Nanobody substitutions at the surface of a bS18 acetyltransferase

The target is [ribosomal protein bS18]-alanine N-acetyltransferase from Gammaproteobacteria. Its site spans helix, strand and loop residues, mixing aromatic and aliphatic side chains with charged ones.

Target sequence: MSAEARTRPELRRMQLADIDRVMVIERQAYDYPWTARIFQDCLKVGYDGWVLSVDGRQVGHAILTVAAGEAHLLNLTVDPRWQGYGLGRFMLRRLLGYACGERAEALFLEVRPSNAAAVQLYRSEGFEHIGTRPRYYPLPSGREDAWVLRRSCEEPAGA

Starting nanobody sequence: EVQLVESGGGLVQPGGSLTLSCAASGFSVILKNMAWYRQAPGKKRELVAGINFADYLNYDDSVKGRFTISRDNAKNSVYLQMNSLRAEDTAVYYCARDPRYSIRGKPDVWGQGTLVTVSS

Backbone model:
């Protein structure tokens, strides 16, 4: 029996009722978490919200928008206690497949250069650094740049 | 029609305060990257303050600690609170929408501007 048969991550659409549990994970994952209102607004304006569960336990979430031939991954979050199990890669591959199936030409995102784990994940999944937004993200004393990364839908997504 | 309309400019003495308002129509400011720019006579238009879709704030070093950008979704508006004004803050101030998708960093919607004059 394979390890995949023992762990079954499931990705489903986020609903407003999920946001309280989303916020528990979001606050644990970031020094500067999104607010509940930002997640609520995303759903109300029709962005694609997603919740990741393992064995019925919510362990992550994402926000994606697909418009005008572009897709933007606005938030991709795994509960810190569940990192190291490939769940970020699982979500990323599924969301890339979804975006490309919705006829996006590419998936774009911003990332903190200091978030080494996220940068490594994106580069290993074929994202390229295409630009920098200077001093985009907050820090306790100053600002950090955002790296803008892009991955083409012309290449197949990981299975 | 997509529009941004600035208001609140005027003549103010050094050390004074003004609040600029930017009313959006034809689109919602919800989850948009919005910014204030300014252009002094004979100078290029420069970024003053920005607020991204998730409410992260960015300020030019020359205004940090004196200016505050904010967003009011219910009024579909963006504001720039300007305190401790200096003569060098004299400029036409522009509200702008900066699409999140563009790596070029150029706004795609501009207001017509509001003049701020700081003079004794």
């Amino acid at each position: 029996m394979s390890a995949e048969a023992r762990t079954r991550p499931e990705l489903r659409r986020m609903q407003l009722a999920d946001i309280d549990r989303v916020m528990v994970i979001e606050r644990q994952a970031y020094d500067y978490p999104w607010t509940a209102r930002i997640f609520q607004d995303c759903l109300k304006v029709g962005y694609d919200g997603w919740v990741l569960s393992v064995d019925g336990r919510q362990v992550g979430h994402a926000i994606l928008t697909v418009a005008a031939g572009e897709a933007h991954l606005l938030n991709l979050t795994v509960d810190p206690r569940w990192q190291g199990y490939g769940l970020g890669r699982f979500m990323l591959r599924r969301l890339l497949g979804y975006a490309c199936g919705e006829r996006a030409e590419a998936l774009f995102l911003e990332v903190r250069p200091s978030n080494a784990a996220a940068v490594q994940l994106y580069r290993s999944e074929g994202f390229e650094h295409i630009g920098t937004r200077p001093r985009y993200y907050p820090l306790p004393s100053g600002r950090e740049d955002a790296w803008v990364l892009r991955r083409s839908c012309e290449e197949p997504a990981g299975a | 029609e997509v529009q941004l309309v600035e208001s609140g400019g005027g003549l103010v003495q050094p050390g004074g305060s003004l609040t600029l308002s930017c009313a959006a129509s034809g689109f919602s400011v919800i989850l948009k990257n919005m910014a204030w720019y300014r252009q002094a006579p004979g100078k290029k238009r420069e970024l003053v303050a920005g607020i991204n879709f998730a409410d992260y704030l960015n300020y030019d070093d020359s205004v940090k600690g004196r200016f505050t950008i904010s967003r009011d979704n219910a009024k579909n508006s963006v504001y720039l609170q300007m305190n401790s004004l200096r003569a060098e803050d004299t400029a036409v101030y522009y509200c702008a929408r900066d699409p999140r998708y563009s790596i070029r960093g150029k706004p795609d919607v501009w207001g017509q501007g509001t003049l701020v004059t700081v003079s004794s």

Every structure and change in binding described here is computed rather than measured. Numbering is sequential along each chain, not by an antibody scheme. Each step alters the incumbent, the best binder so far, and substitutions carry forward only when a variant replaces it.

What do Y56S and N58D do together in CDR2?

Prediction: Affinity is predicted to fall sharply. Binder Tyr56 hydrogen-bonds to the backbone of target Tyr32 and rests against target Tyr137 and Pro138, while binder Asn58 grazes target Arg135 and Arg143. The variant cannot be placed reliably. Serine is probably too short to replace the ring, though either substitution could be responsible.

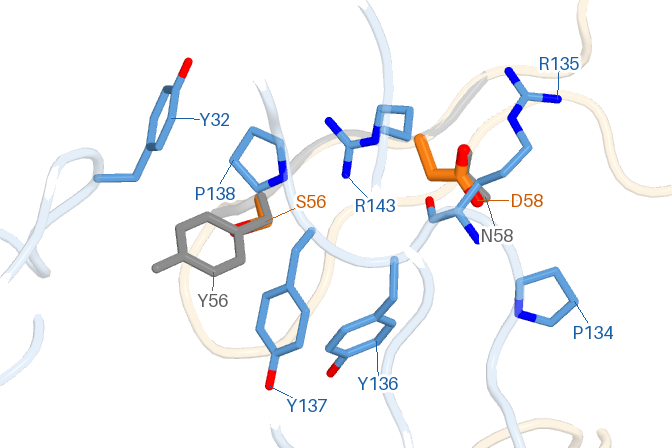
Y56S and N58D laid onto the incumbent's pose near target Tyr32, Tyr137 and Pro138, with old side chains gray, new ones orange and target residues blue. Dashes in these pictures mark polar contacts in a single prediction; only those that persist from model to model count as bonds in the text.

How does D55K fare in CDR2?

Prediction: It is far inferior by the score. Binder Asp55 only brushes target Ile38, yet with lysine no dependable binding mode emerges. Target Arg37 lies nearby, so reversing the charge may introduce repulsion.

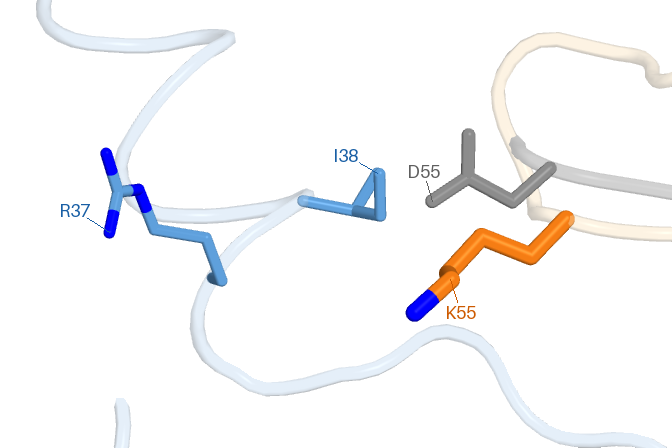
D55K beside target Arg37 and Ile38.

What follows from D98Y and G105N in CDR3?

Prediction: The predicted affinity rises, and this variant becomes the incumbent. Binder Asp98 gives up a salt bridge with target Arg133 for a tyrosine with no lasting target contact. Binder Asn105 skims target Arg133, as glycine does, and also Pro134. These contacts do not explain the gain.

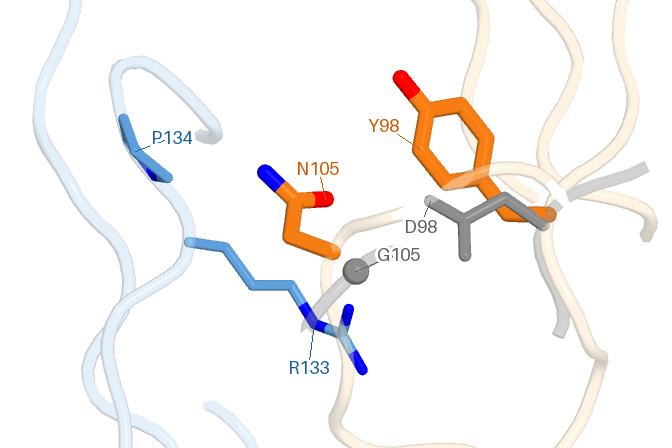
D98Y and G105N near target Arg133 and Pro134.

What happens when Y56R accompanies N58D?

Prediction: By the score, the pair is much inferior. The step removes the binder ring that lies against target Tyr137 and Pro138, along with binder Asn58, which now rests on target Arg135. No trustworthy placement results. Arginine has the reach, but may be a poor substitute for an aromatic face.

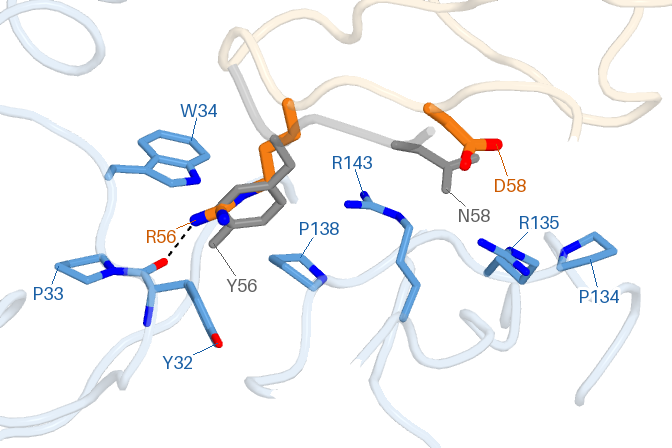
Y56R and N58D among target Tyr32, Arg135, Pro138 and Arg143.

How do F53V in CDR2 and R100N in CDR3 affect the design?

Prediction: Computed affinity falls steeply. In the incumbent, binder Phe53 sits against target Trp34 and Leu74, and binder Arg100 hydrogen-bonds to target Tyr47. Both replacements are shorter and may not reach those partners, but the variant's position is too uncertain to tell.

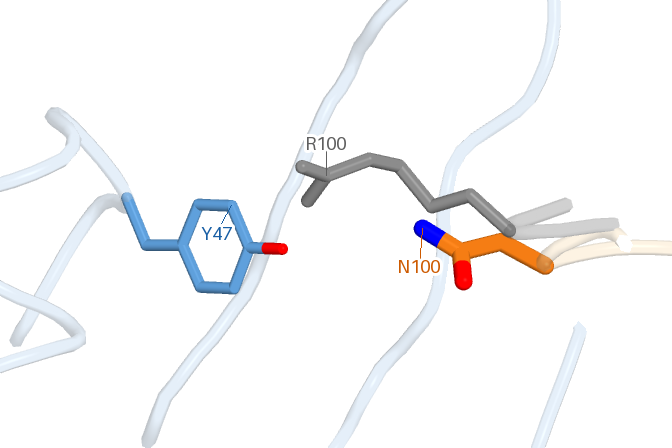
R100N laid onto the incumbent's pose beside target Tyr47.

What if F53V comes with D55L?

Prediction: This variant is also far inferior by the score. It lacks both the binder ring against target Trp34 and Leu74 and the aspartate beside target Ile38, and it has no credible docked arrangement. Two poor results cast suspicion on binder Val53, although it is never tested alone.

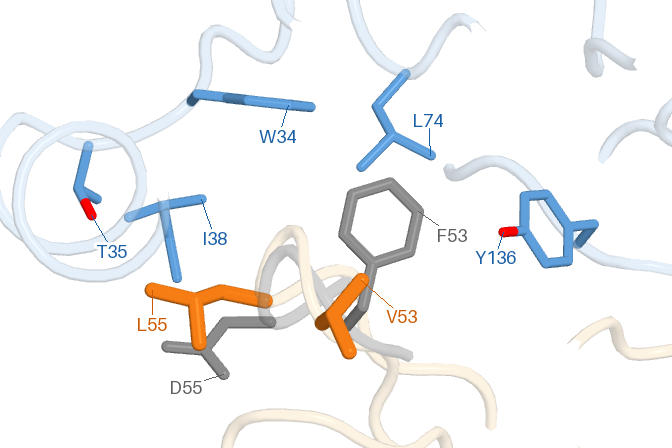
F53V and D55L laid onto the incumbent's pose near target Trp34, Ile38 and Leu74.

Where does pairing Y56T with S102R lead?

Prediction: There is a large fall in predicted affinity. Threonine cannot reproduce the ring packing of binder Tyr56. In CDR3, Ser102 makes a backbone hydrogen bond to target Arg133, so an arginine there might bring like charges together. The new contacts cannot be assigned with confidence.

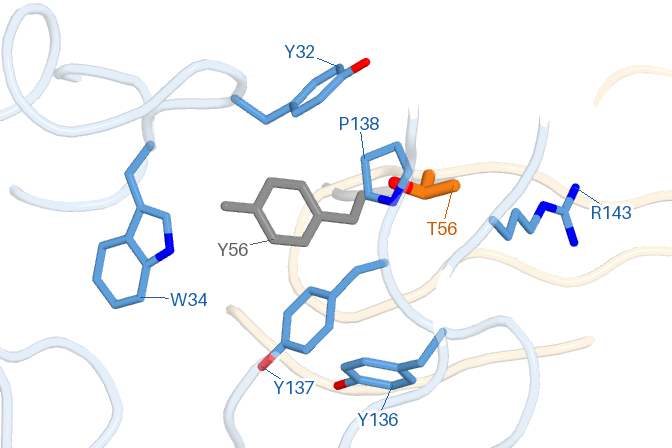
Y56T near target Tyr32, Tyr137 and Pro138.

What is the effect of N33D in CDR1 with Y101F in CDR3?

Prediction: The pair is superior by the score and joins the incumbent. Binder Asn33 has no stable target partner, whereas Asp33 forms a salt bridge with target Arg133. Without its hydroxyl, the ring at binder position 101 stays on target His72 and trades target Glu70 for Glu110. Either change may outweigh the loss of the salt bridge between framework Asp61 and target Arg135.

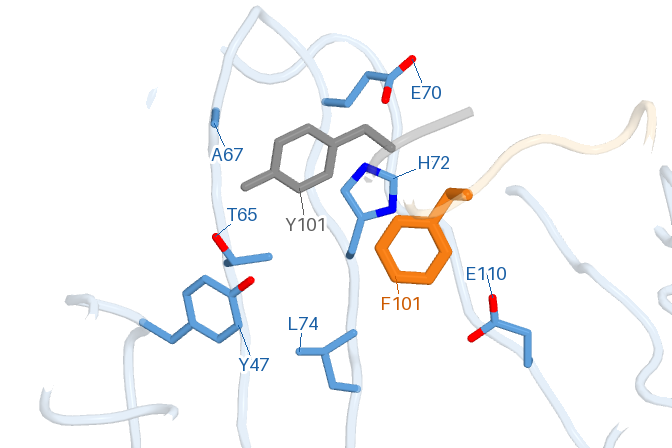
Y101F among target Glu70, His72 and Glu110.

How do F53W and F101Y compare with the incumbent?

Prediction: Modelled affinity falls a long way. Binder Trp53 keeps the contacts with target Trp34 and Leu74 and adds a hydrogen bond to target Tyr136. Binder Tyr101 retains target His72 but leaves Glu110 for Ala67 and Glu70. The larger ring at 53 or the restored hydroxyl at 101 may fit poorly, and the extra hydrogen bond does not compensate.

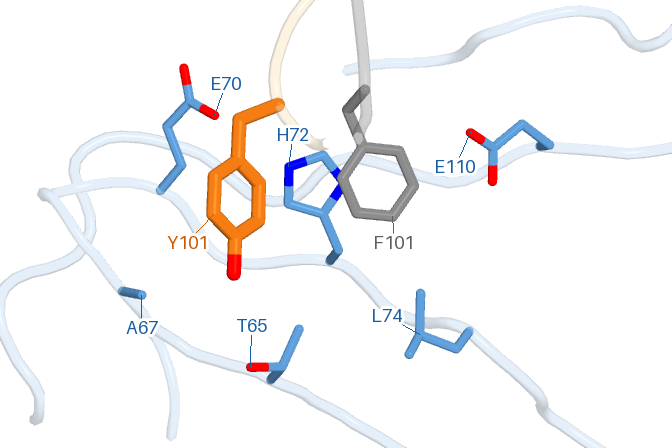
F101Y with target Ala67, Glu70, His72 and Glu110.

What does F101W do alone?

Prediction: The predicted affinity is essentially unchanged, so the incumbent keeps Phe101. Tryptophan exchanges packing against target Glu110 for Ala71 and Phe108, while staying on target His72 and hydrogen-bonding to it. This patch seems to accept a larger aromatic, with gains and losses balancing.

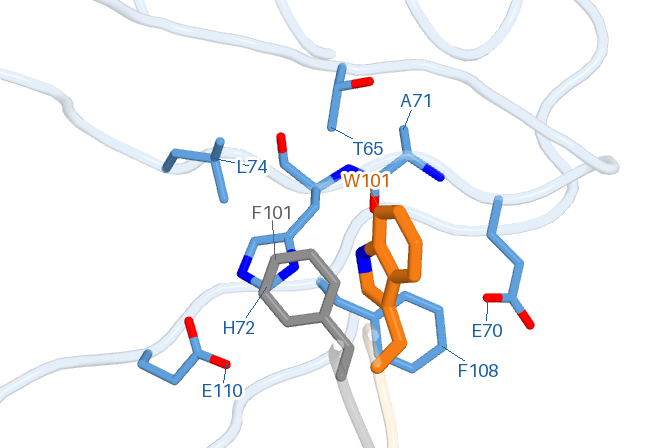
F101W beside target Ala71, His72, Phe108 and Glu110.

And what of Y56E alone?

Prediction: It is inferior by the score. Binder Glu56 loses the hydrogen bond to the backbone of target Tyr32 and makes only glancing contact with target Tyr32, Tyr137 and Pro138. This step isolates the position, and suggests that these target rings suit an aromatic partner better than a flexible acid.

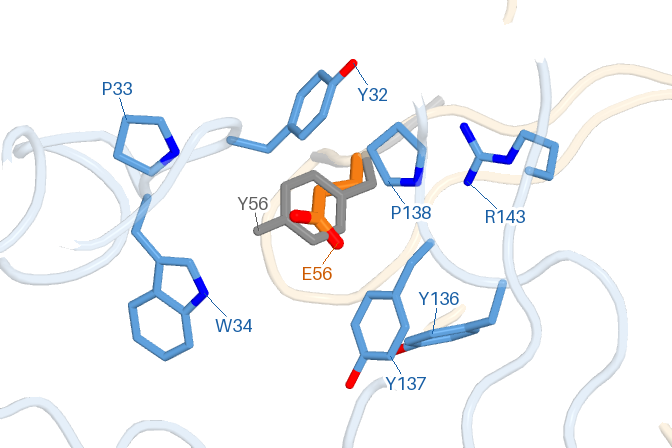
Y56E facing target Tyr32, Tyr137 and Pro138.

How does the design respond to L31D in CDR1?

Prediction: Expected affinity falls heavily. Binder Leu31 nestles among target Ile38, Asp41, Cys42 and Tyr47, whereas aspartate offers just a hydrogen bond to Tyr47. Binder Phe101 also loses target Glu110. The likely costs are lost hydrophobic packing and a negative charge near target Asp41.

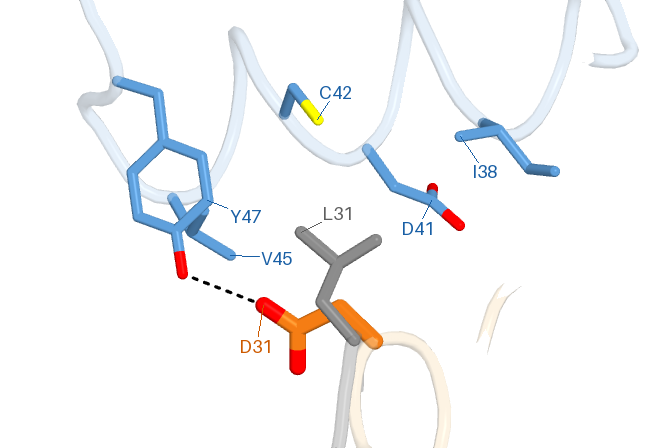
L31D among target Ile38, Asp41, Cys42 and Tyr47.

What comes of A54L in CDR2 with N105V in CDR3?

Prediction: The combination is inferior by the score. Binder Leu54 keeps target Trp34 and adds Ile38, while binder position 105 shifts from target Pro134 to Arg133. Elsewhere, binder Asp33, Arg100 and Phe101 gain contacts with target Tyr136, His72 and Thr65, respectively. However, binder Asn52 and Asn73 lose hydrogen bonds to target Tyr136 and Asp41, and Phe101 leaves target Glu110. The rearrangement apparently costs more than it returns.

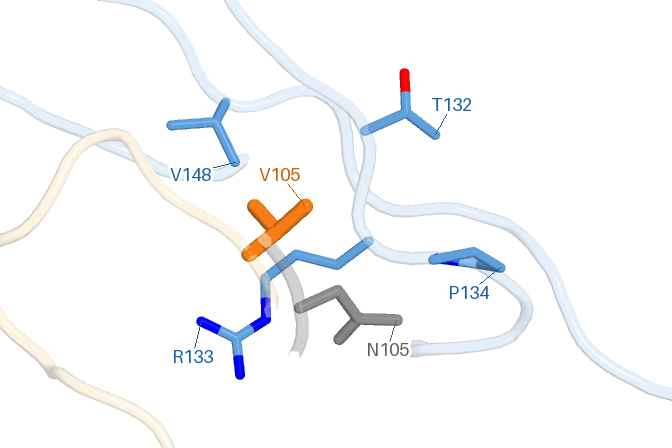
N105V near target Arg133 and Pro134.

What does Y98I change in CDR3?

Prediction: Affinity is predicted to rise greatly, and the variant becomes the incumbent. Binder Tyr98 has no persistent target contact, and Ile98 merely grazes target Arg133. The gains appear farther along the loop: binder Arg100 hydrogen-bonds to target Tyr47 and leans on Leu74, and binder Phe101 makes a backbone hydrogen bond to target Glu110. The branched side chain may act indirectly, by shaping CDR3.

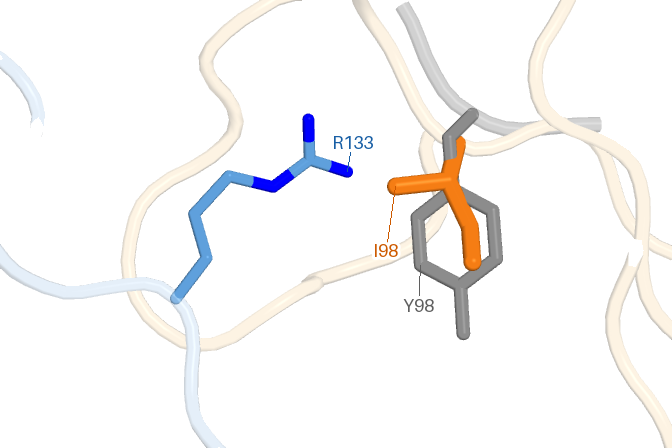
Y98I beside target Arg133.

What results from combining D33N and R100P?

Prediction: The variant is far inferior by the score. Binder Asn33 replaces the salt bridge with faint contact to target Arg133 and Tyr136. Binder Pro100 keeps target His72 but loses Tyr47 and Leu74, and binder Ile30 parts from target Val45. Lost charge pairing, shorter reach and proline's constrained backbone could all contribute.

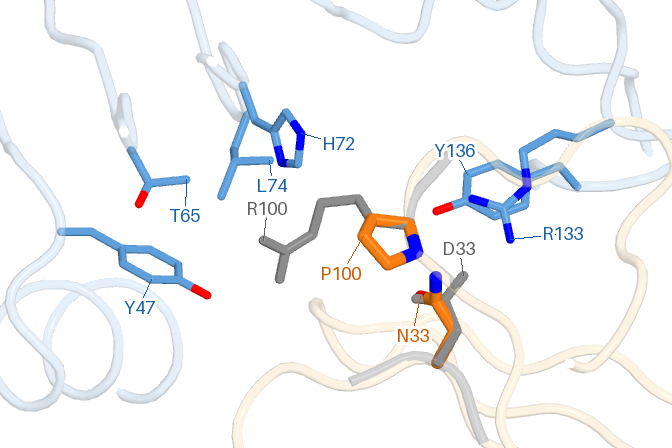
D33N and R100P with target Tyr47, His72, Leu74 and Arg133.

The best design overall carries N33D, D98I, Y101F and G105N relative to the start, and is far superior to it by the score.

Final sequence: EVQLVESGGGLVQPGGSLTLSCAASGFSVILKDMAWYRQAPGKKRELVAGINFADYLNYDDSVKGRFTISRDNAKNSVYLQMNSLRAEDTAVYYCARIPRFSIRNKPDVWGQGTLVTVSS

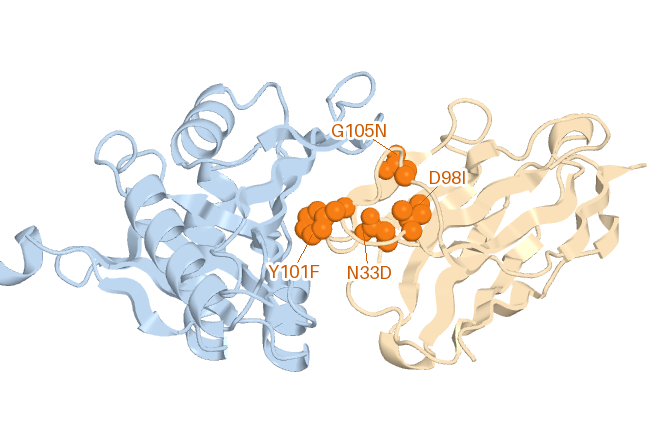
The whole final complex, with the target pale blue, the binder pale orange and side chains that differ from the start as orange spheres.

In this confidently modelled interface, all three binder loops take part. In CDR1, the predictions favor hydrophobic Leu31 against the target patch around Ile38, Cys42 and Tyr47, and acidic Asp33 opposite target Arg133. In CDR2, they favor Phe53 on target Trp34 and Leu74, small Ala54, acidic Asp55 in a salt bridge with target Arg37, and aromatic Tyr56 against target Tyr32, Tyr137 and Pro138. In CDR3, they favor aliphatic Ile98, long Arg100 reaching target Tyr47, phenylalanine or tryptophan at 101 beside target His72, and polar Asn105 hydrogen-bonding to target Arg133 and the Pro134 backbone. The preferences at binder positions 33, 53, 54, 100 and 105 rest on paired substitutions and are less certain.

The predictions disfavor an acid at binder position 31, lysine at 55 and removal of the ring at 56. More tentatively, they disfavor resizing Phe53 or shortening Arg100, and they suggest that an added hydrogen bond is no substitute for a side chain that fits.